# Designing a minibinder against a Hoyosellaceae protein phosphatase

Target, a Hoyosellaceae protein phosphatase (possibly a single domain of it): MAFTLTAHAVTDRGLYRERNQDALAVDGWFNQSDHGALTSMRIAIEHPTVLAVADGVGGQLAGDVASRIALMEMVSTKEQWVSHENVAACLQAINDRISVVADNANLAGMATTIAGIGISADSVIAFNIGDSRVYTCAEGRPLEQVSEDDVVRDSFGKPTHMITQCLGRRDEPPVPHITEFNLEPMRVVVCSDGIHGVIDDRTMNAACEDLGGADCARFLAETAVNRGTRDNYSLIVVDIASG

Starting binder: MLNLYEIFLYALPDLKSAKAVAKAYREAFKDHPDKLKIEEKSDNIVDVYLEVDGRKYELEYEFKEEE

All structures here were predicted, and each outcome reflects a computed interface score with no experimental confirmation.

## The loop after the first helix

The first change was Leu12Ile, at a binder loop residue with no steady target contact. The modelled interface improved greatly, and this variant became the working design. Ile12 only grazed target Ser33, but binder Leu9 traded its packing against target Phe30 for a backbone hydrogen bond, while binder Tyr10 and Ala11 settled against target Met72 and Trp29, respectively. Isoleucine, branched close to the backbone, may have favored a loop shape that presented these neighbors better.

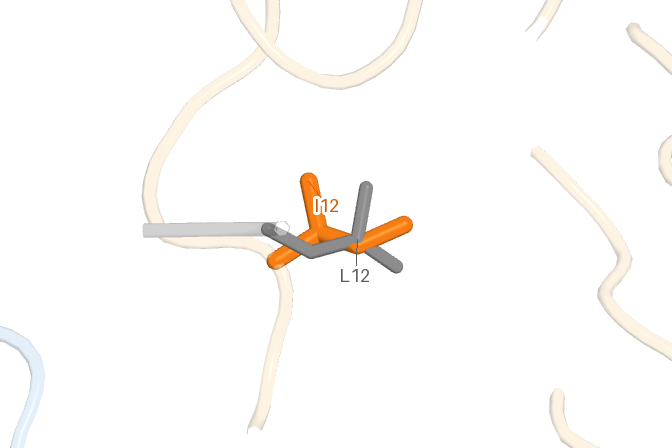
Leu12Ile, with the old side chain gray and the new one orange; target residues, blue in these close-ups, are too distant to appear here. In every panel, a dashed line is a polar contact in that particular model; some don't hold up in repeat predictions, and the text doesn't count them.

## The binder's sheet

Glu58Leu altered a third-strand residue whose side chain only brushed target Ser40, Met41 and Arg42. The variant scored far below the working design. Leucine brushed the same residues, while binder Leu9 lost its backbone bond to target Phe30. The local contacts did not explain the drop, though a negative charge near Arg42 may have helped.

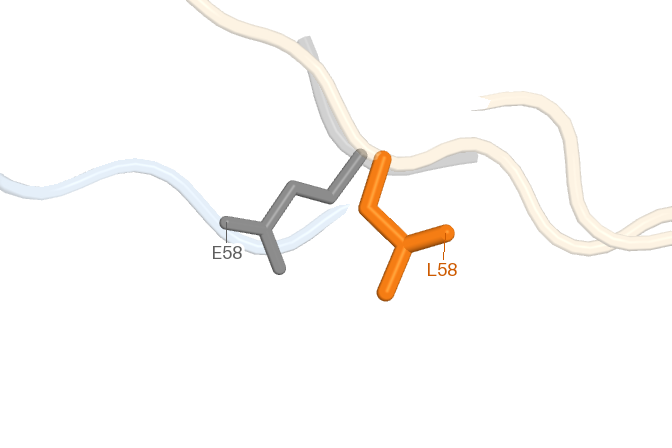
Glu58Leu, with no target residue near enough to draw.

Binder Tyr57, which hydrogen-bonded to target Asp27 and packed against Asp27 and Gly28, was next replaced in Tyr57Ser. The modelled interface deteriorated sharply. Serine made no steady contact, the pose shifted, and binder Leu9 and Ala11 lost their backbone bonds to target Phe30. Serine kept a hydroxyl but probably lacked the reach and packing surface of the ring.

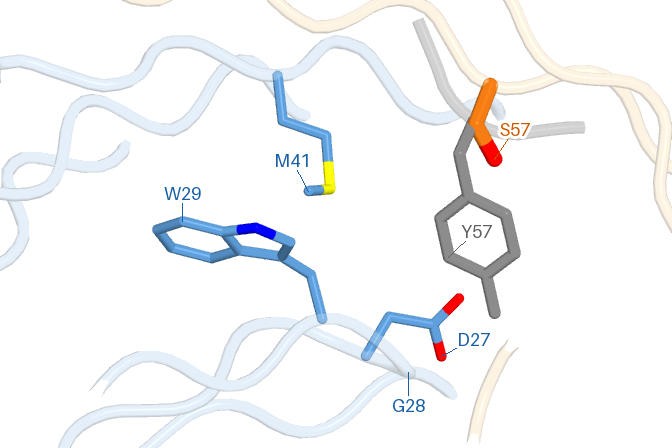
Tyr57Ser beside target Asp27, Gly28, Trp29 and Met41.

Lys37Arg changed a first-strand binder residue that had no steady contact with the target. This variant was inferior by the score. Arginine made no steady contact either. Binder Phe8 gained packing against target Gly28, Trp29 and Met41, while binder Arg55 and Tyr57 lost some of theirs, leaving no clear explanation.

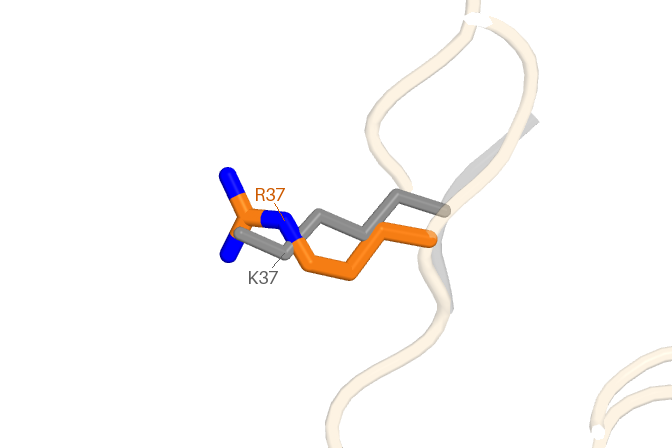
Lys37Arg, with no target residue within drawing range.

## The helix end and the third strand

Leu9Asn replaced the binder helix residue whose backbone bonded to that of target Phe30. It scored below the working design. Asparagine still hydrogen-bonded to the Phe30 backbone and packed against that residue, but binder Ala11 lost its contacts with target Trp29, Phe30 and Asn31. A polar side chain here may have unsettled the adjoining loop.

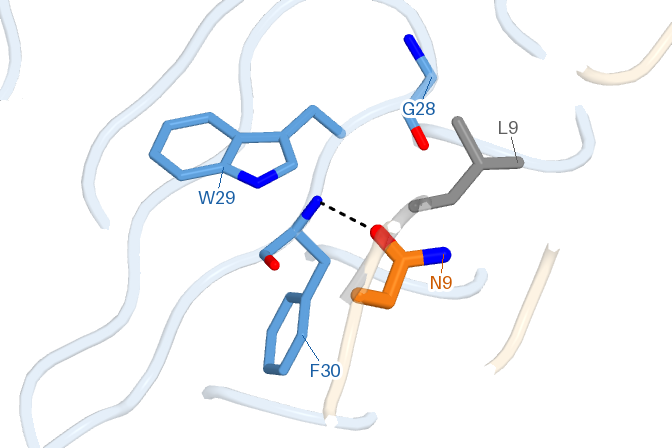
Leu9Asn near target Gly28, Trp29 and Phe30.

Glu60Thr/Glu62Leu changed two third-strand residues. Binder Glu60 had paired its backbone with target Ser40, while Glu62 had paired with and packed against target Leu38 and formed a salt bridge with target Arg218. The variant was far inferior by the score, and its placement was too uncertain to read contacts from. Losing the salt bridge was a plausible cause, but neither change was tested alone.

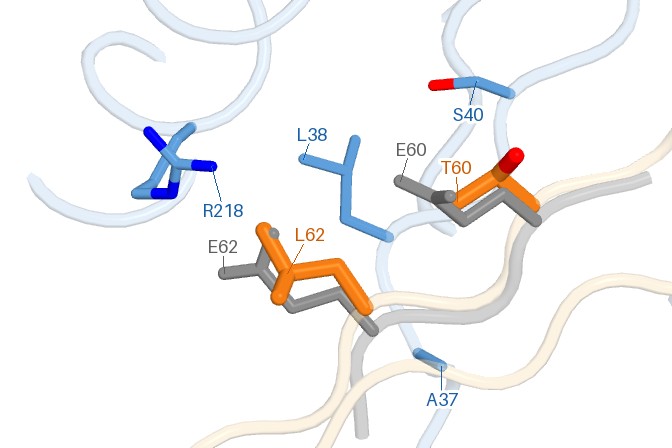
Glu60Thr/Glu62Leu with target Ala37, Leu38, Ser40 and Arg218.

In Leu59Phe, an aromatic ring replaced a binder leucine that rested on target Trp29 and Met41. The modelled interface deteriorated greatly. Phenylalanine touched the same residues, but binder Tyr57 and Tyr61 lost their packing against target Gly28 and Trp29, respectively. The rigid, bulkier ring may have fitted this hydrophobic patch less well.

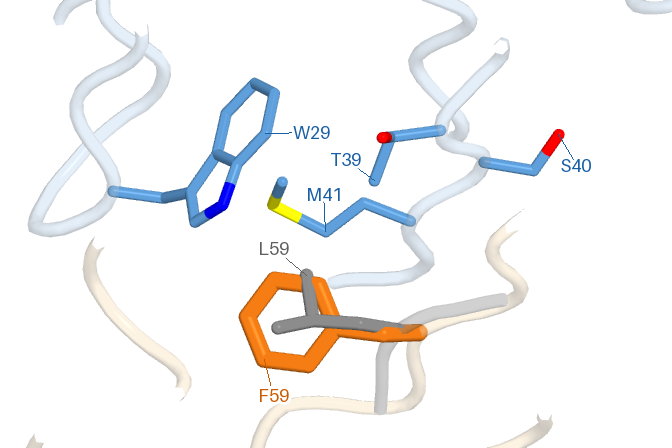
Leu59Phe against target Trp29, Thr39, Ser40 and Met41.

## Around the target's Asp27 and Glu79

Binder Arg55 formed salt bridges with target Asp27 and Glu79 and packed against target His47 and Lys78, despite sharing the lysine's charge. Arg55Ala scored far below the working design. Alanine had no steady contact, and binder Ala11 lost its hold on target Trp29 and Phe30. Attraction to the acidic residues had apparently outweighed any repulsion from Lys78.

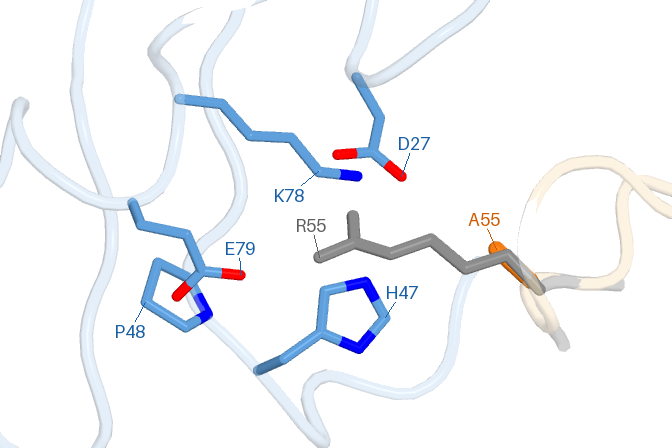
Arg55Ala among target Asp27, His47, Pro48, Lys78 and Glu79.

Leu9Ile/Arg55Tyr changed both that arginine and the binder leucine bonded to the backbone of target Phe30. The result was far inferior by the score. Tyr55 packed against target His47 but made no salt bridges, and Ile9 only skimmed target Gly28, Trp29, Phe30 and Met72. As with alanine, the missing charge at position 55 was a likely cause, although Ile9 could have contributed.

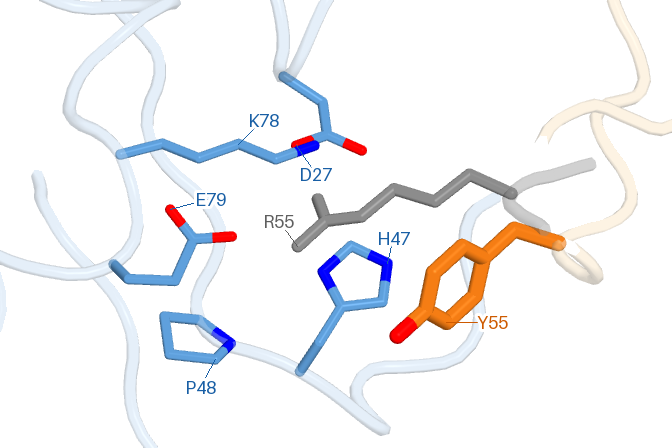
Arg55Tyr among target Asp27, His47, Pro48, Lys78 and Glu79.

## Backbone pairing and the sheet behind it

Leu9Pro/Glu60Met altered binder residues that made backbone bonds to target Phe30 and Ser40, respectively. The modelled interface deteriorated markedly. Met60 kept its bond and added packing against Ser40. Pro9 packed against target Phe30 and Met72, but neither it nor binder Ala11 retained a backbone bond to Phe30. Proline's constrained backbone may have distorted this segment, though its effect was not isolated.

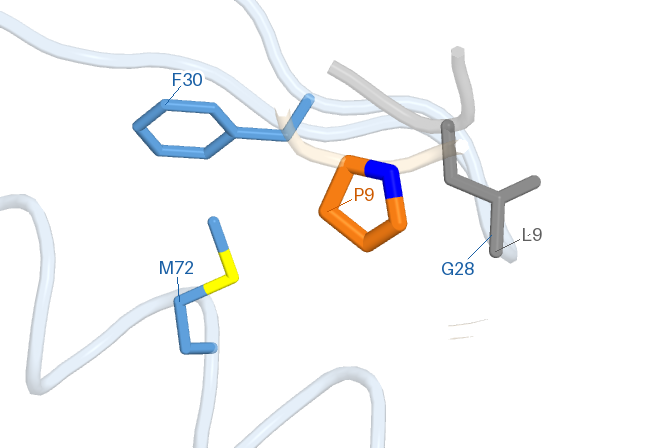
Leu9Pro with target Gly28, Phe30 and Met72, the old binder overlaid on the new pose.

Leu59His/Glu62Ala replaced the binder leucine resting on target Trp29 and Met41 and the glutamate bridging to target Arg218. This variant scored far below the working design, and no reliable pose emerged. Either a polar ring on a hydrophobic patch or the lost charge could have been responsible.

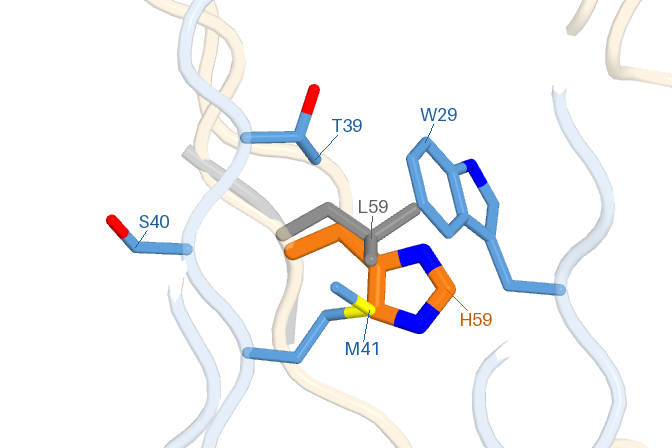
Leu59His beside target Trp29, Thr39, Ser40 and Met41.

Lys37Arg/Ile38Val changed adjacent residues of the binder's first strand, neither in steady contact with the target. The variant was superior by the score and became the working design, carrying both changes alongside Ile12. The new residues also stayed clear of the target, while binder Phe8 gained packing against target Gly28, Trp29 and Met41. Since Lys37Arg alone had scored lower, Val38 made the difference, at least beside Arg37. The contacts did not reveal how, because Phe8 had gained the same packing in that earlier variant.

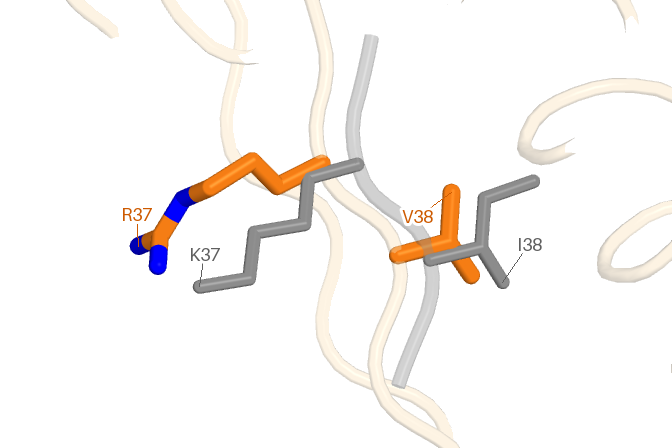
Lys37Arg/Ile38Val, with no target residue close enough to show.

## The flanking loops and the helix face

Pro13Asn/Lys64Pro changed two binder loop residues. The Pro13 backbone had hydrogen-bonded to target Ser33, and Lys64 had made a salt bridge with target Asp12 and a hydrogen bond to target Tyr233. The modelled interface deteriorated steeply. Asn13 only grazed target Asn31, Ser33 and His35, and Pro64 only brushed target Ala37. This variant could not show which loss mattered more.

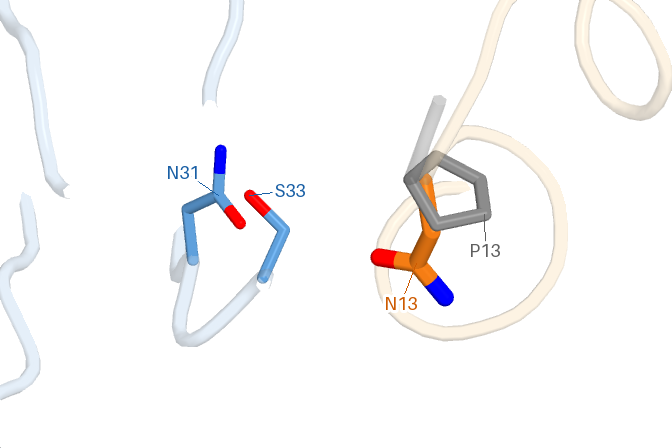
Pro13Asn near target Asn31 and Ser33.

Pro13Asn was then tried alone, again replacing the proline bonded to target Ser33. It scored below the working design, though less drastically than the pair. Asparagine packed against target Phe30, but the Ser33 bond disappeared, as did the backbone bond from binder Leu9 to Phe30. Proline's rigidity had probably helped hold the loop in shape.

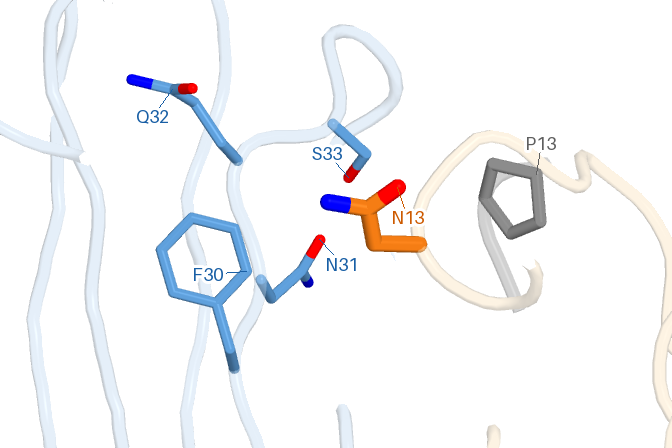
Pro13Asn with target Phe30, Asn31, Gln32 and Ser33.

Lys64Pro alone replaced the binder lysine that reached target Asp12 and Tyr233. It was far inferior by the score, so this change was enough for a large drop. Proline made no steady contact, and binder Phe8 lost its packing. The missing charge was a likely cause, perhaps compounded by a stiffer backbone.

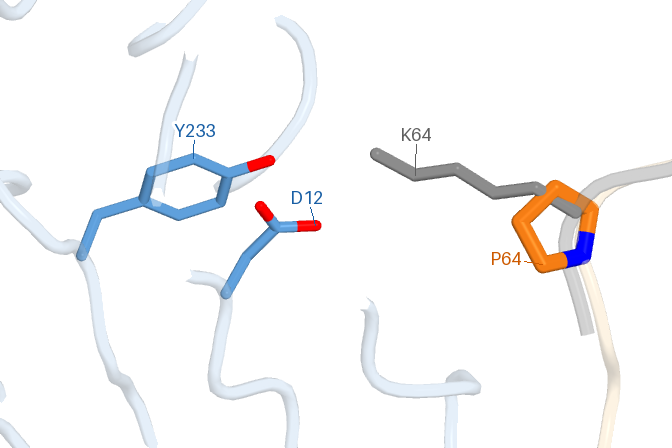
Lys64Pro beside target Asp12 and Tyr233.

Phe8His changed the binder helix residue that lay against target Gly28, Trp29 and Met41. The variant scored far below the working design and could not be placed with confidence. A smaller, more polar ring probably suited this hydrophobic surface poorly.

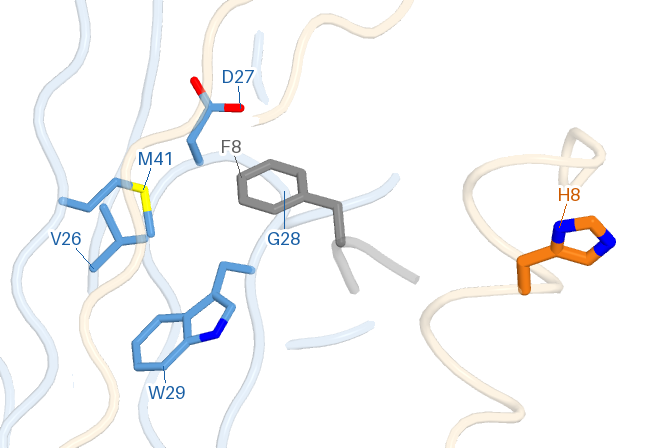
Phe8His overlaid on the earlier design's pose, with target Val26, Asp27, Gly28, Trp29 and Met41.

## What this target wants from a binder

The best design overall carried Leu12Ile/Lys37Arg/Ile38Val. It scored far above the starting binder, and its interface was predicted with confidence.

Final binder: MLNLYEIFLYAIPDLKSAKAVAKAYREAFKDHPDKLRVEEKSDNIVDVYLEVDGRKYELEYEFKEEE

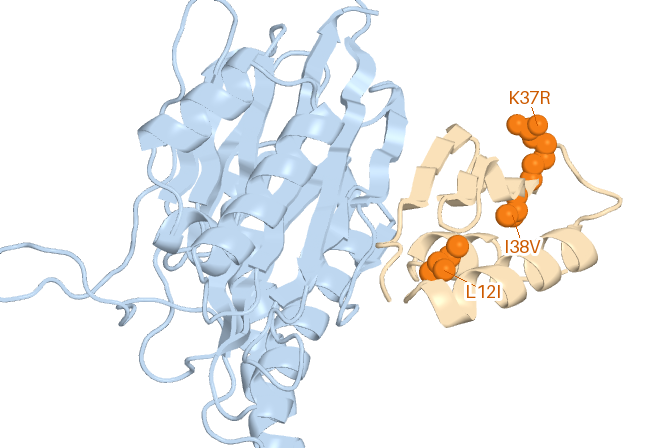
The final complex, with the target pale blue, the binder pale orange and the side chains that differ from the start as orange spheres.

The predictions favored a binder strand that paired its backbone, at positions 58, 60 and 62, with target Arg42, Ser40 and Leu38. A second anchor came from the backbones of binder Leu9 and Ala11 bonding to target Phe30, with Ile12 and Pro13 apparently shaping the loop.

On target Trp29 and Met41, the models preferred hydrophobic side chains of the right shape: phenylalanine at binder position 8 and leucine at 59. They also favored the long reach of binder Tyr57 toward target Asp27, and positive charges at binder position 55, facing target Asp27 and Glu79, and at 64, facing target Asp12. Glutamate was preferred at binder position 58 and probably at 62, opposite target Arg218, although 62 was never changed alone.

The predictions argued against removing those charges, shortening Tyr57, or introducing a ring at 59 or polar residues at 8 and 9. Both gains came from binder positions with little or no target contact, which suggests keeping the direct contacts and exploring modest changes in the residues that support them.